Designing a nanobody against a helix and strand edge of HypA

A site where a helix lies beside an exposed β-strand poses two chemical problems at once. The strand's backbone needs hydrogen-bond partners in precise geometry, while the hydrophobic side chains nearby need covering without stranding the charges around them. Here that site belongs to HypA, a hydrogenase maturation factor from Clostridia, and the binder is a nanobody. All the structures and binding effects below are computed predictions, not measurements.

Target sequence: MHELAVTQSILKICIDEGEKYNVKRIKKLNIKVGELTDLVPSCISYYFKIVAKDTIAEEAEINIEKIKVAITCNKCGYKGELGENNYVCPKCKGNNYKIIKGREFYLDTMEVD

Starting nanobody: EVQLLESGGGEVQPGGSLRLSCAASGFSISIYGMSWYRQAPGKQREWVSTILVDGSTHYAESVKGRFTISRDNAKNTLYLQMSSLRAEDTAVYYCAKYRKYQLLLADNEEAMDYWGQGTLVTVKP

This is the structural model for those sequences.
């Protein structure tokens, strides 16, 4: 599903950057995943092992860290996290806010030989 | 050094078309997501469109069906084809680079680390 598609995108980045810098082996990938993405880290790891076979990323360790939801409240100006399973501004209890973190998904860093 | 240089802005009549270009240097647009933003006089800068690593494209509701984002990886250049232009599309248009290898849509300015200087699009009343 979309875990496979995003995993293939991770591999493309790895290969293109690795070839650009003449990298022989990728050791570790550090990935950030927003709480609001509904992506399953174990599925990404599983698919990566399959798609990375016979590439410079075949043996790479996959590290995935969550990004908490953060907002800017349009009513009271609160900036910060919502807290776990909370959908209202912690200060004014309103729902008129802009989400500024929590929807991202990116490859943060690569460790190479 | 990362640089983004927009071009292609100008005056058009309502219903007209323009194609904006953003020449990028210092990084590869094929592996960083790229976005267009715009800022009308007296308003906040707003997201217009994004193209991601896998080639998927995303659009603000106000421009869907009228604007097309694309890229030429060999020329390291991002494009925005604008058609059926309206007075409300009058703005300075900015090209922006995601700070990270972006894998899913993030339509907030905080996800960007480099911006072009902008190119003015004026749609006559």
């Amino acid at each position: 599903m979309h875990e496979l598609a995003v995993t293939q995108s991770i591999l493309k980045i790895c290969i293109d950057e690795g070839e650009k810098y003449n990298v022989k082996r990728i050791k570790k990938l550090n990935i950030k995943v927003g709480e609001l993405t509904d992506l399953v880290p174990s599925c990404i790891s599983y698919y990566f092992k399959i798609v990375a076979k016979d590439t410079i990323a075949e043996e790479a360790e996959i590290n995935i860290e969550k990004i908490k939801v953060a907002i800017t409240c349009n009513k009271c100006g609160y900036k910060g996290e919502l807290g776990e399973n909370n959908y209202v501004c912690p200060k004014c209890k309103g729902n008129n806010y802009k989400i500024i973190k929590g929807r991202e998904f990116y490859l943060d860093t690569m460790e190479v030989d | 050094e990362v640089q983004l240089l927009e071009s292609g802005g100008g005056e058009v009549q309502p219903g007209g078309s323009l194609r904006l270009s953003c020449a990028a240097s210092g990084f590869s647009i094929s592996i960083y997501g790229m976005s267009w933003y715009r800022q009308a006089p007296g308003k906040q800068r707003e997201w217009v469109s994004t193209i991601l690593v896998d080639g998927s494209t995303h659009y603000a509701e106000s421009v869907k069906g009228r604007f097309t984002i694309s890229r030429d990886n060999a020329k390291n250049t991002l494009y925005l084809q604008m058609s059926s232009l309206r007075a409300e599309d009058t703005a300075v248009y900015y090209c922006a680079k995601y700070r990270k290898y972006q894998l899913l849509l993030a339509d907030n300015e905080e996800a960007m680390d480099y911006w072009g200087q902008g190119t003015l699009v004026t749609v006559k009343p």

Numbering runs sequentially along each chain and follows no antibody scheme. In the starting model, the nanobody's CDR3 runs along the strand, with Y101 and L103 making backbone hydrogen bonds to target L107 and F105, respectively. Binder I31 in CDR1 and V53 in CDR2 rest on the helix. Each mutant is built on the best design so far, the current lead, and compared with it.

1. If we introduce L103→M, the prediction is looser binding. Binder L103 lies between helix and strand, against target S9, I10, F105 and Y106. The methionine mutant has no reliable pose, so we can only infer that a flexible, unbranched chain suits this space less well. The starting design remains the current lead.

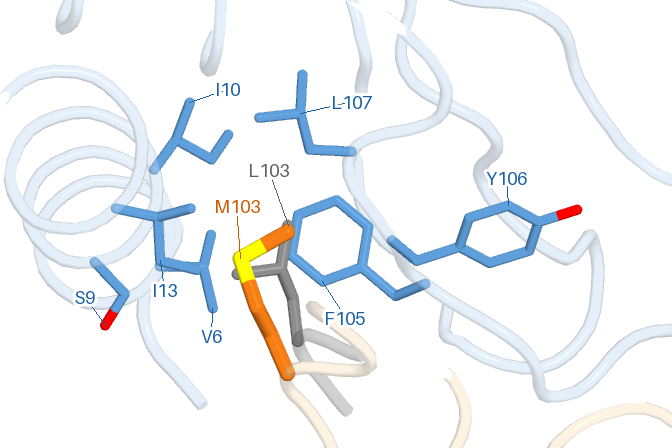
Binder L103→M, with the old side chain gray, the new one orange and target residues, including S9, I10 and F105, blue. In every panel, a dashed line is a polar contact in that particular model; only those that persist from model to model count as bonds in the text.

2. With L103→T and N108→Q, predicted binding comes out weaker than for the current lead. No dependable pose emerges. Binder N108 only grazes target I100, so the likelier cause is the smaller, more polar threonine at a largely hydrophobic contact, though the two edits are not separated. Neither is kept.

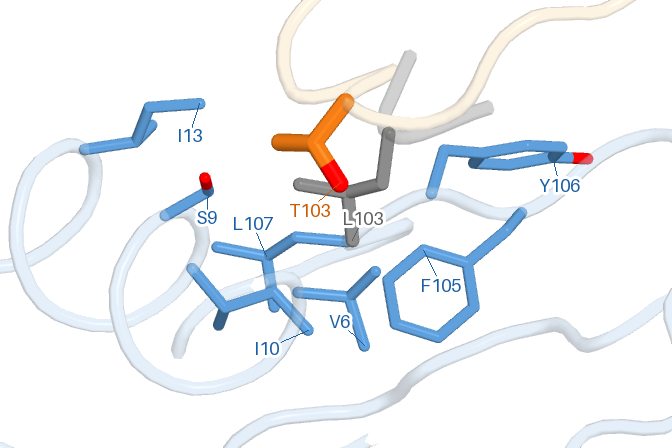
Binder L103→T among target S9, I10, F105 and Y106.

3. Against the target, the mutant with L103→I and L104→T is predicted to perform far better than the current lead. Binder I103 keeps the backbone bond to target F105 and trades contact with target Y106 for V6. Binder T104 gives up leucine's contacts with target T37 and L39, but still touches F105 and now hydrogen-bonds to its backbone. Binder Y101 also reaches target M110. Both new residues are β-branched, which may favor an extended chain along the strand. They share the credit and both carry forward.

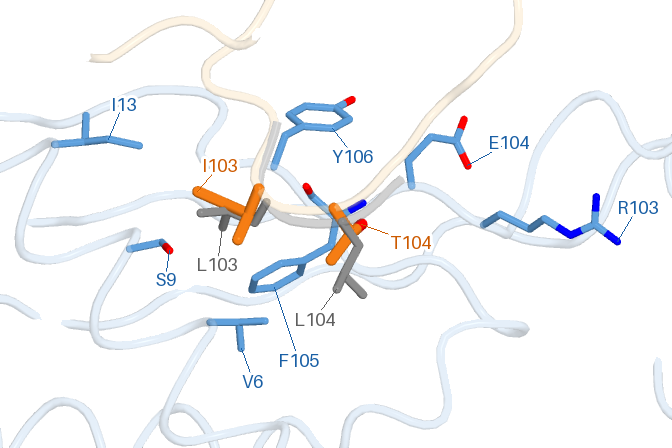
Binder L103→I and L104→T beside target V6, S9 and F105.

4. If we introduce I31→V and I103→F, we can expect much looser binding. Valine shortens a side chain resting on target I13, D16 and E17, while phenylalanine brings a rigid ring to the space between target V6, S9, I10 and F105. Crowding is plausible, but there is no trustworthy pose to confirm it. Both edits are dropped.

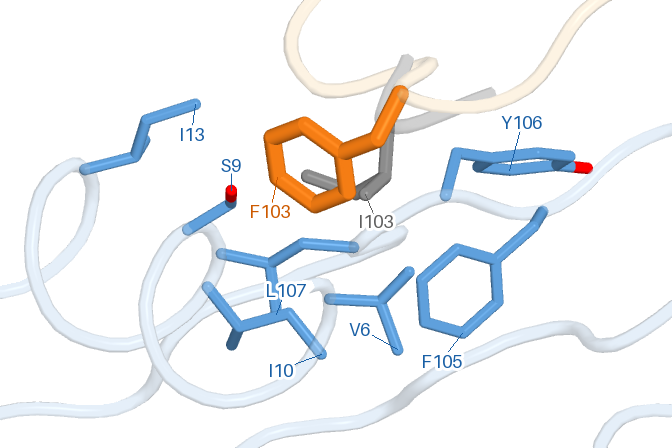
Binder I103→F among target V6, S9, I10 and F105.

5. With A106→V, modelled binding comes out stronger than for the current lead. The CDR3 alanine has no lasting contact, whereas valine reaches target E104. Binder T104 gains a hydrogen bond to the backbone of target R103, although binder Y101 loses target M110. The extra bulk may help settle CDR3 against this target loop, and the valine is kept.

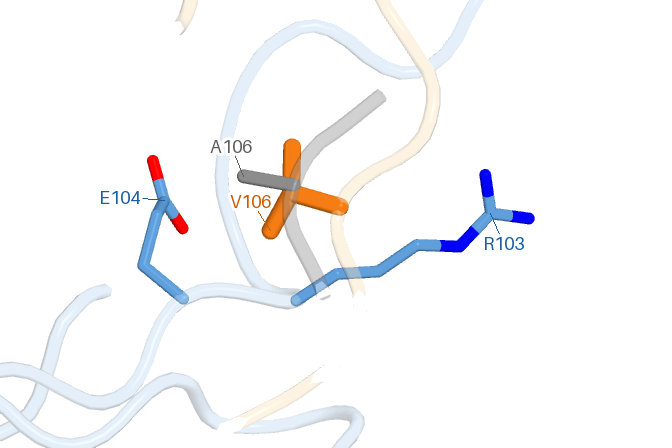
Binder A106→V next to target R103 and E104.

6. Against the target, the V106→P mutant is computed to do far worse than the current lead. It replaces the valine lying against target E104 and cannot be placed with confidence. Proline restricts the backbone and removes its amide hydrogen, either of which could upset the shape of CDR3. Valine stays.

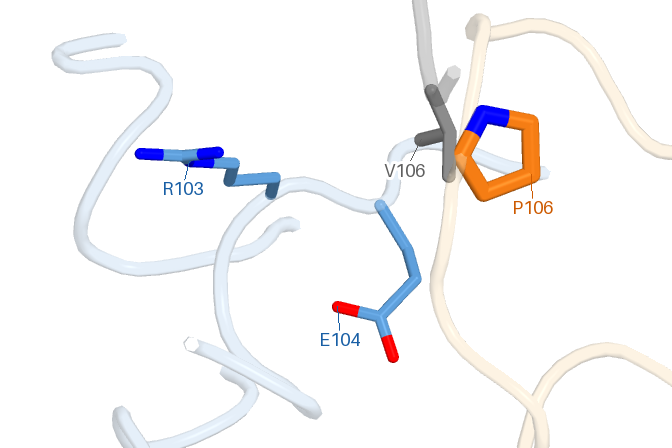
Binder V106→P next to target R103 and E104.

7. If we introduce I31→V and V53→Y, the model gives looser binding. Binder Y53 retains contact with target K12 and I13 and adds a hydrogen bond to D16, and binder Q102 picks up target Y106. However, binder V31 holds only target E17, losing I13 and D16. The new hydrogen bond, which must compete with water, may not repay that lost packing. The current lead is unchanged.

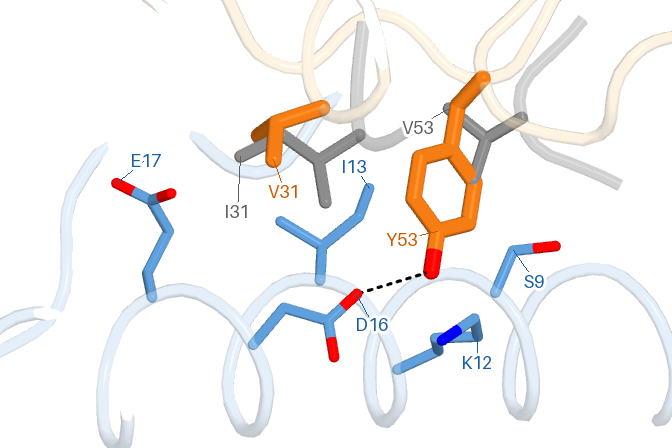
Binder I31→V and V53→Y along target K12, I13, D16 and E17.

8. With K100→A and Q102→W, predicted binding comes out much weaker than for the current lead. Before these CDR3 edits, binder K100 touches target Y106 and forms a salt bridge with D108, while binder Q102 hydrogen-bonds to the backbone of target F105. Without a credible new pose, this mutant alone cannot distinguish the loss of lysine from the arrival of a bulky indole. Neither edit is retained.

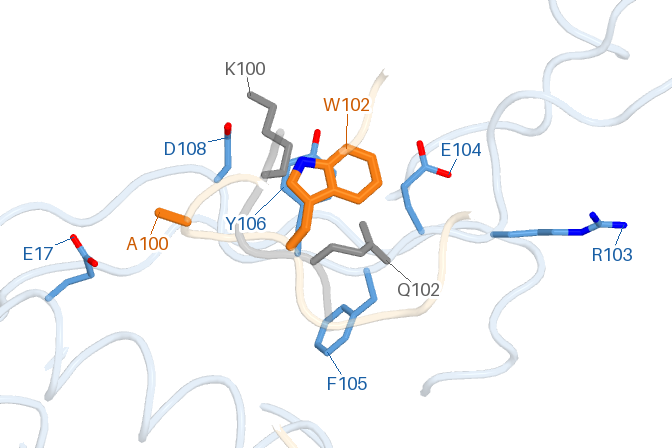
Binder K100→A and Q102→W near target F105, Y106 and D108.

9. Against the target, the mutant with Y32→R and K100→G is predicted to perform better than the current lead. Binder position 32, in CDR1, makes no persistent contact before or after. Glycine gives up the salt bridge and only brushes the strand, and binder V53 loses target K12. In exchange, binder R99 and Q102 settle against target Y106, and binder N108 against target I100. Glycine may let CDR3 seat differently, though an indirect effect of arginine is also possible. Both carry forward, and the salt bridge appears dispensable, which casts suspicion on the tryptophan in mutant 8.

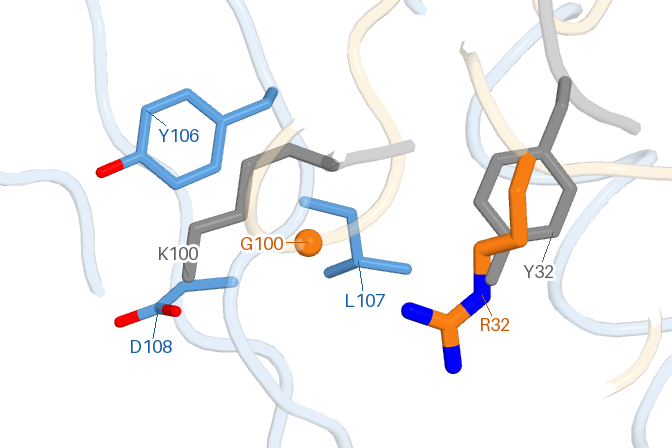
Binder Y32→R and K100→G, shown with target Y106, L107 and D108.

10. If we introduce I31→Q, predicted binding holds steady. Isoleucine at this stage touches target D16 and E17, and glutamine keeps only E17. Elsewhere, binder N108 gains a hydrogen bond to target R103 while binder V106 loses target E104. These changes may offset each other, and a polar residue seems tolerable beside this acidic part of the helix. The current lead keeps I31.

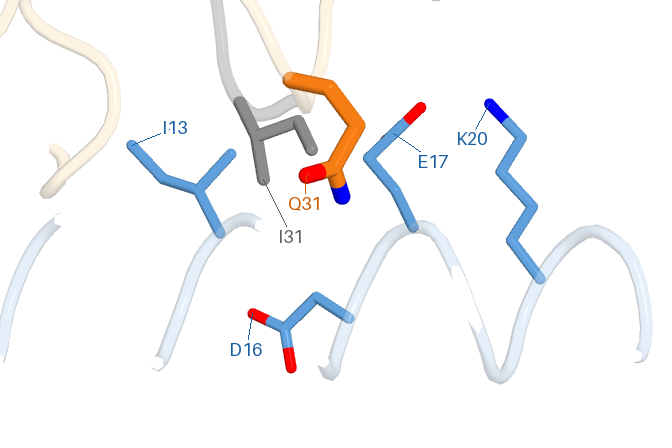
Binder I31→Q beside target I13, D16, E17 and K20.

11. With N108→M, computed binding comes out about equal to the current lead. Asparagine touches only target I100, whereas methionine also spreads over I99, K101, R103 and E104. Meanwhile, binder T104 loses both hydrogen bonds to the target backbone, and binder I103 shifts from target S9 to I10. Wider packing seems to come at the expense of polar contacts nearby, and the edit is not adopted.

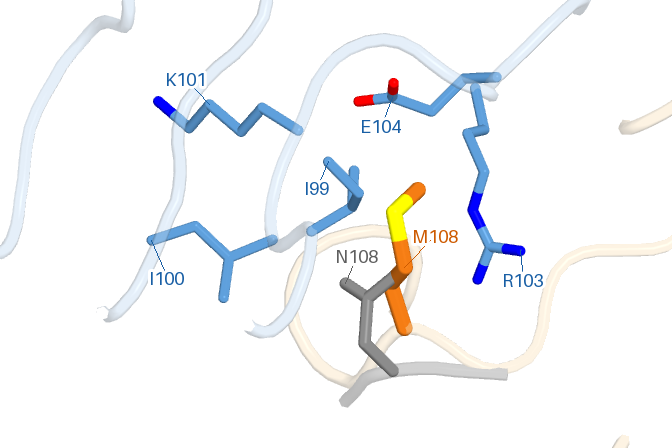
Binder N108→M with target I99, I100, K101, R103 and E104.

12. Against the target, the mutant with I103→T and T104→Y is expected to fare far worse than the current lead. Binder I103 normally contacts target V6, S9, I13 and F105, and binder T104 bonds to the backbone of target R103 and F105. The mutant's pose is uncertain, but threonine offers less hydrophobic surface than isoleucine, and tyrosine probably holds its hydroxyl too far out to make the same bonds. Both are discarded.

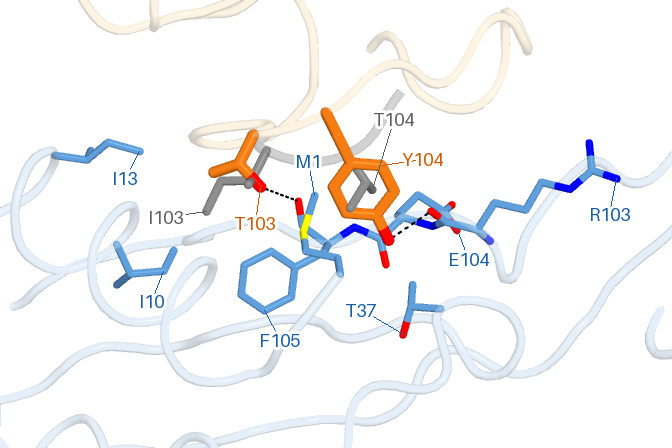
Binder I103→T and T104→Y near target I10, I13, R103 and F105.

13. If we introduce G100→N and I103→K, the prediction is much looser binding. No convincing pose results. Lysine would bring a charge among target V6, I13 and F105, where shedding water should be costly, and asparagine may take away backbone freedom that glycine provides. Either could contribute, and neither goes forward.

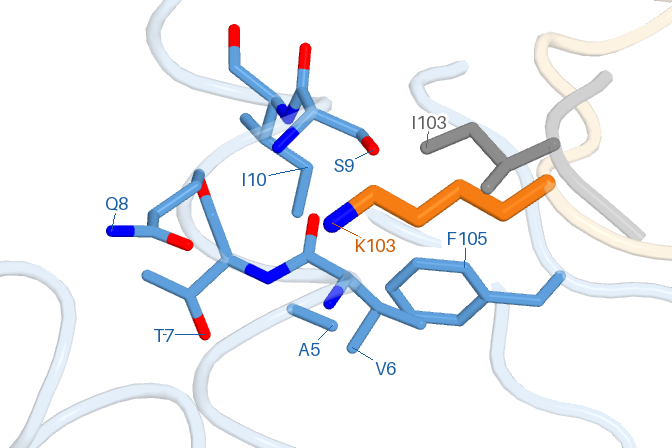
Binder I103→K laid onto the earlier design's pose, with target V6, S9, I10 and F105.

14. With V106→Y, modelled binding comes out far weaker than for the current lead. The tyrosine keeps valine's contacts with target R103 and E104 and adds hydrogen bonds to the backbone of target I100 and K101. Binder N108 also bonds to the backbone of target I99. However, binder T104 loses its bond to target R103, binder Q102 leaves target Y106, and binder I103 shifts its packing. The ring may displace CDR3, but the contacts do not explain so large a drop. Valine stays.

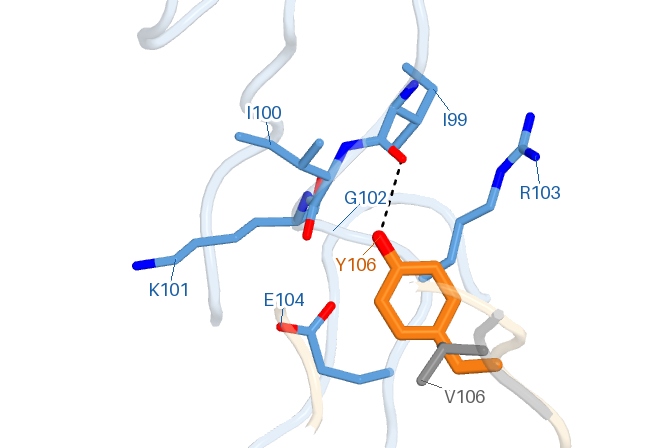
Binder V106→Y with target I100, K101, R103 and E104.

15. Against the target, the mutant with I103→L and T104→G is predicted to perform far worse than the current lead. Leucine preserves the backbone bond to target F105, but loses target V6 and S9 while gaining I10. Glycine scarcely reaches target F105 and lacks both of threonine's hydrogen bonds. Backbone pairing at binder position 103 therefore seems insufficient without suitable side chains, and the current lead keeps its pair.

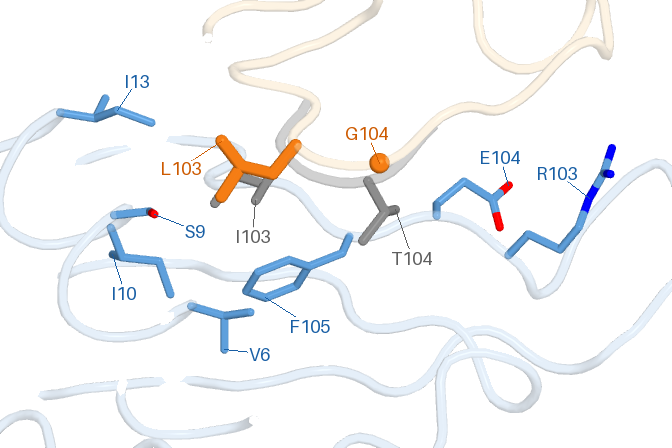
Binder I103→L and T104→G among target V6, S9, I10, I13 and F105.

16. If we introduce S28→T, we can expect steady binding. Both versions of this CDR1 residue hydrogen-bond to target K20, and threonine also leans against it. Keeping the hydroxyl probably explains the tolerance, while the extra methyl brings no clear benefit. Serine remains.

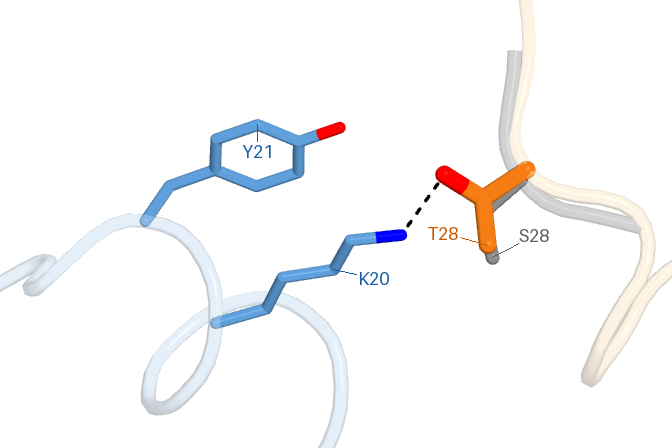
Binder S28→T beside target K20 and Y21.

17. With R99→F and Q102→Y, computed binding comes out much weaker than for the current lead. Both rings touch target Y106, and the new tyrosine also meets target E104, but glutamine's hydrogen bond to the backbone of target F105 disappears. Binder V106 loses target R103, and binder N108 and E110 lose target I100. New contacts, from binder V53 to target I13 and a salt bridge from binder E110 to target K79, apparently do not compensate. Both edits are dropped.

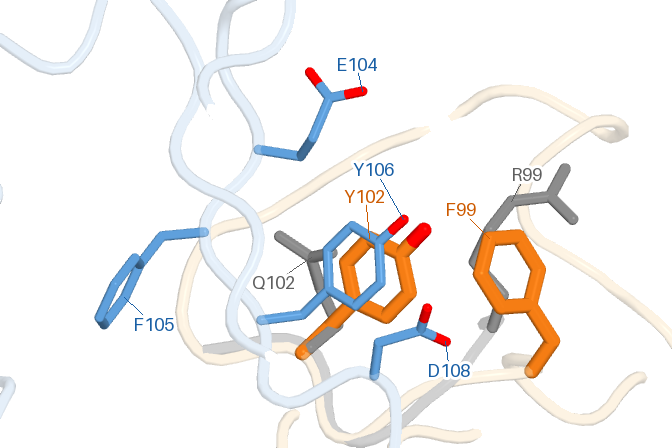
Binder R99→F and Q102→Y near target E104, F105 and Y106.

18. Against the target, the Y101→L mutant is predicted to do far worse than the current lead. Binder Y101 spans helix and strand, touching target I13, E17 and L107, hydrogen-bonding to E17 and pairing with the L107 backbone. Leucine yields no reliable pose. It has neither the ring nor the hydroxyl, so either loss could matter, and tyrosine stays.

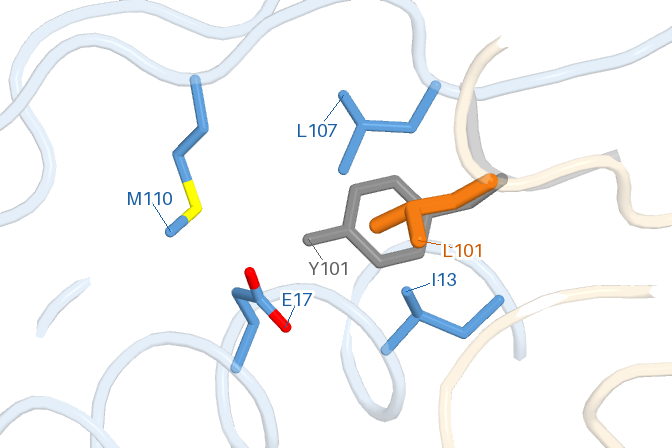
Binder Y101→L among target I13, E17, L107 and M110.

The best design overall is mutant 9, which carries Y32→R, K100→G, L103→I, L104→T and A106→V. It has a confidently modelled interface and is predicted to bind far better than the starting nanobody.

Final sequence: EVQLLESGGGEVQPGGSLRLSCAASGFSISIRGMSWYRQAPGKQREWVSTILVDGSTHYAESVKGRFTISRDNAKNTLYLQMSSLRAEDTAVYYCAKYRGYQITLVDNEEAMDYWGQGTLVTVKP

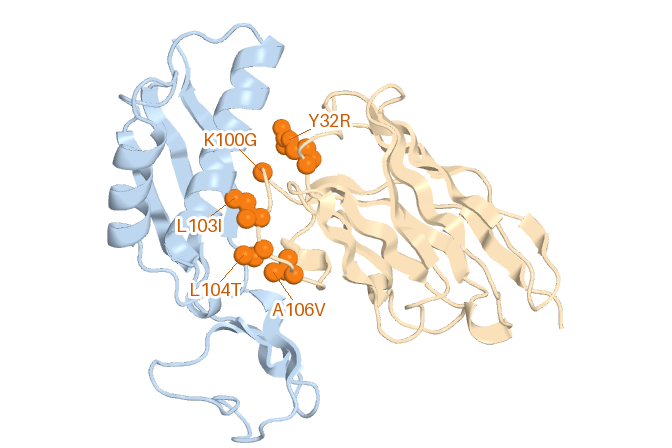
The whole final complex, with the target pale blue, the binder pale orange and the side chains that differ from the start as orange spheres.

The predictions favor a CDR3 that pairs with the target backbone at F105 and L107 while reaching across to the helix. Binder positions 101 to 104 carry this interface. The preferred set is a tyrosine at 101 that reaches target E17, a glutamine at 102 that bonds to the strand, a compact, branched hydrophobic residue at 103 and a small hydroxyl-bearing residue at 104. Isoleucine and threonine are the best pair tried at those last two positions, though their contributions are not separated. Valine at binder position 106 helps on its own, and glycine at 100 is favored together with arginine at 32. Binder positions 28, 31 and 108 each tolerate the single edit tried there.

The predictions argue against leucine at binder position 101, methionine at 103, and proline or tyrosine at 106. Paired edits also caution against aromatic residues at 102 to 104, polar or charged ones at 103, and glycine at 104. Extra peripheral contacts bring no predicted gain when the central hydrogen bonds to the target backbone are lost along the way.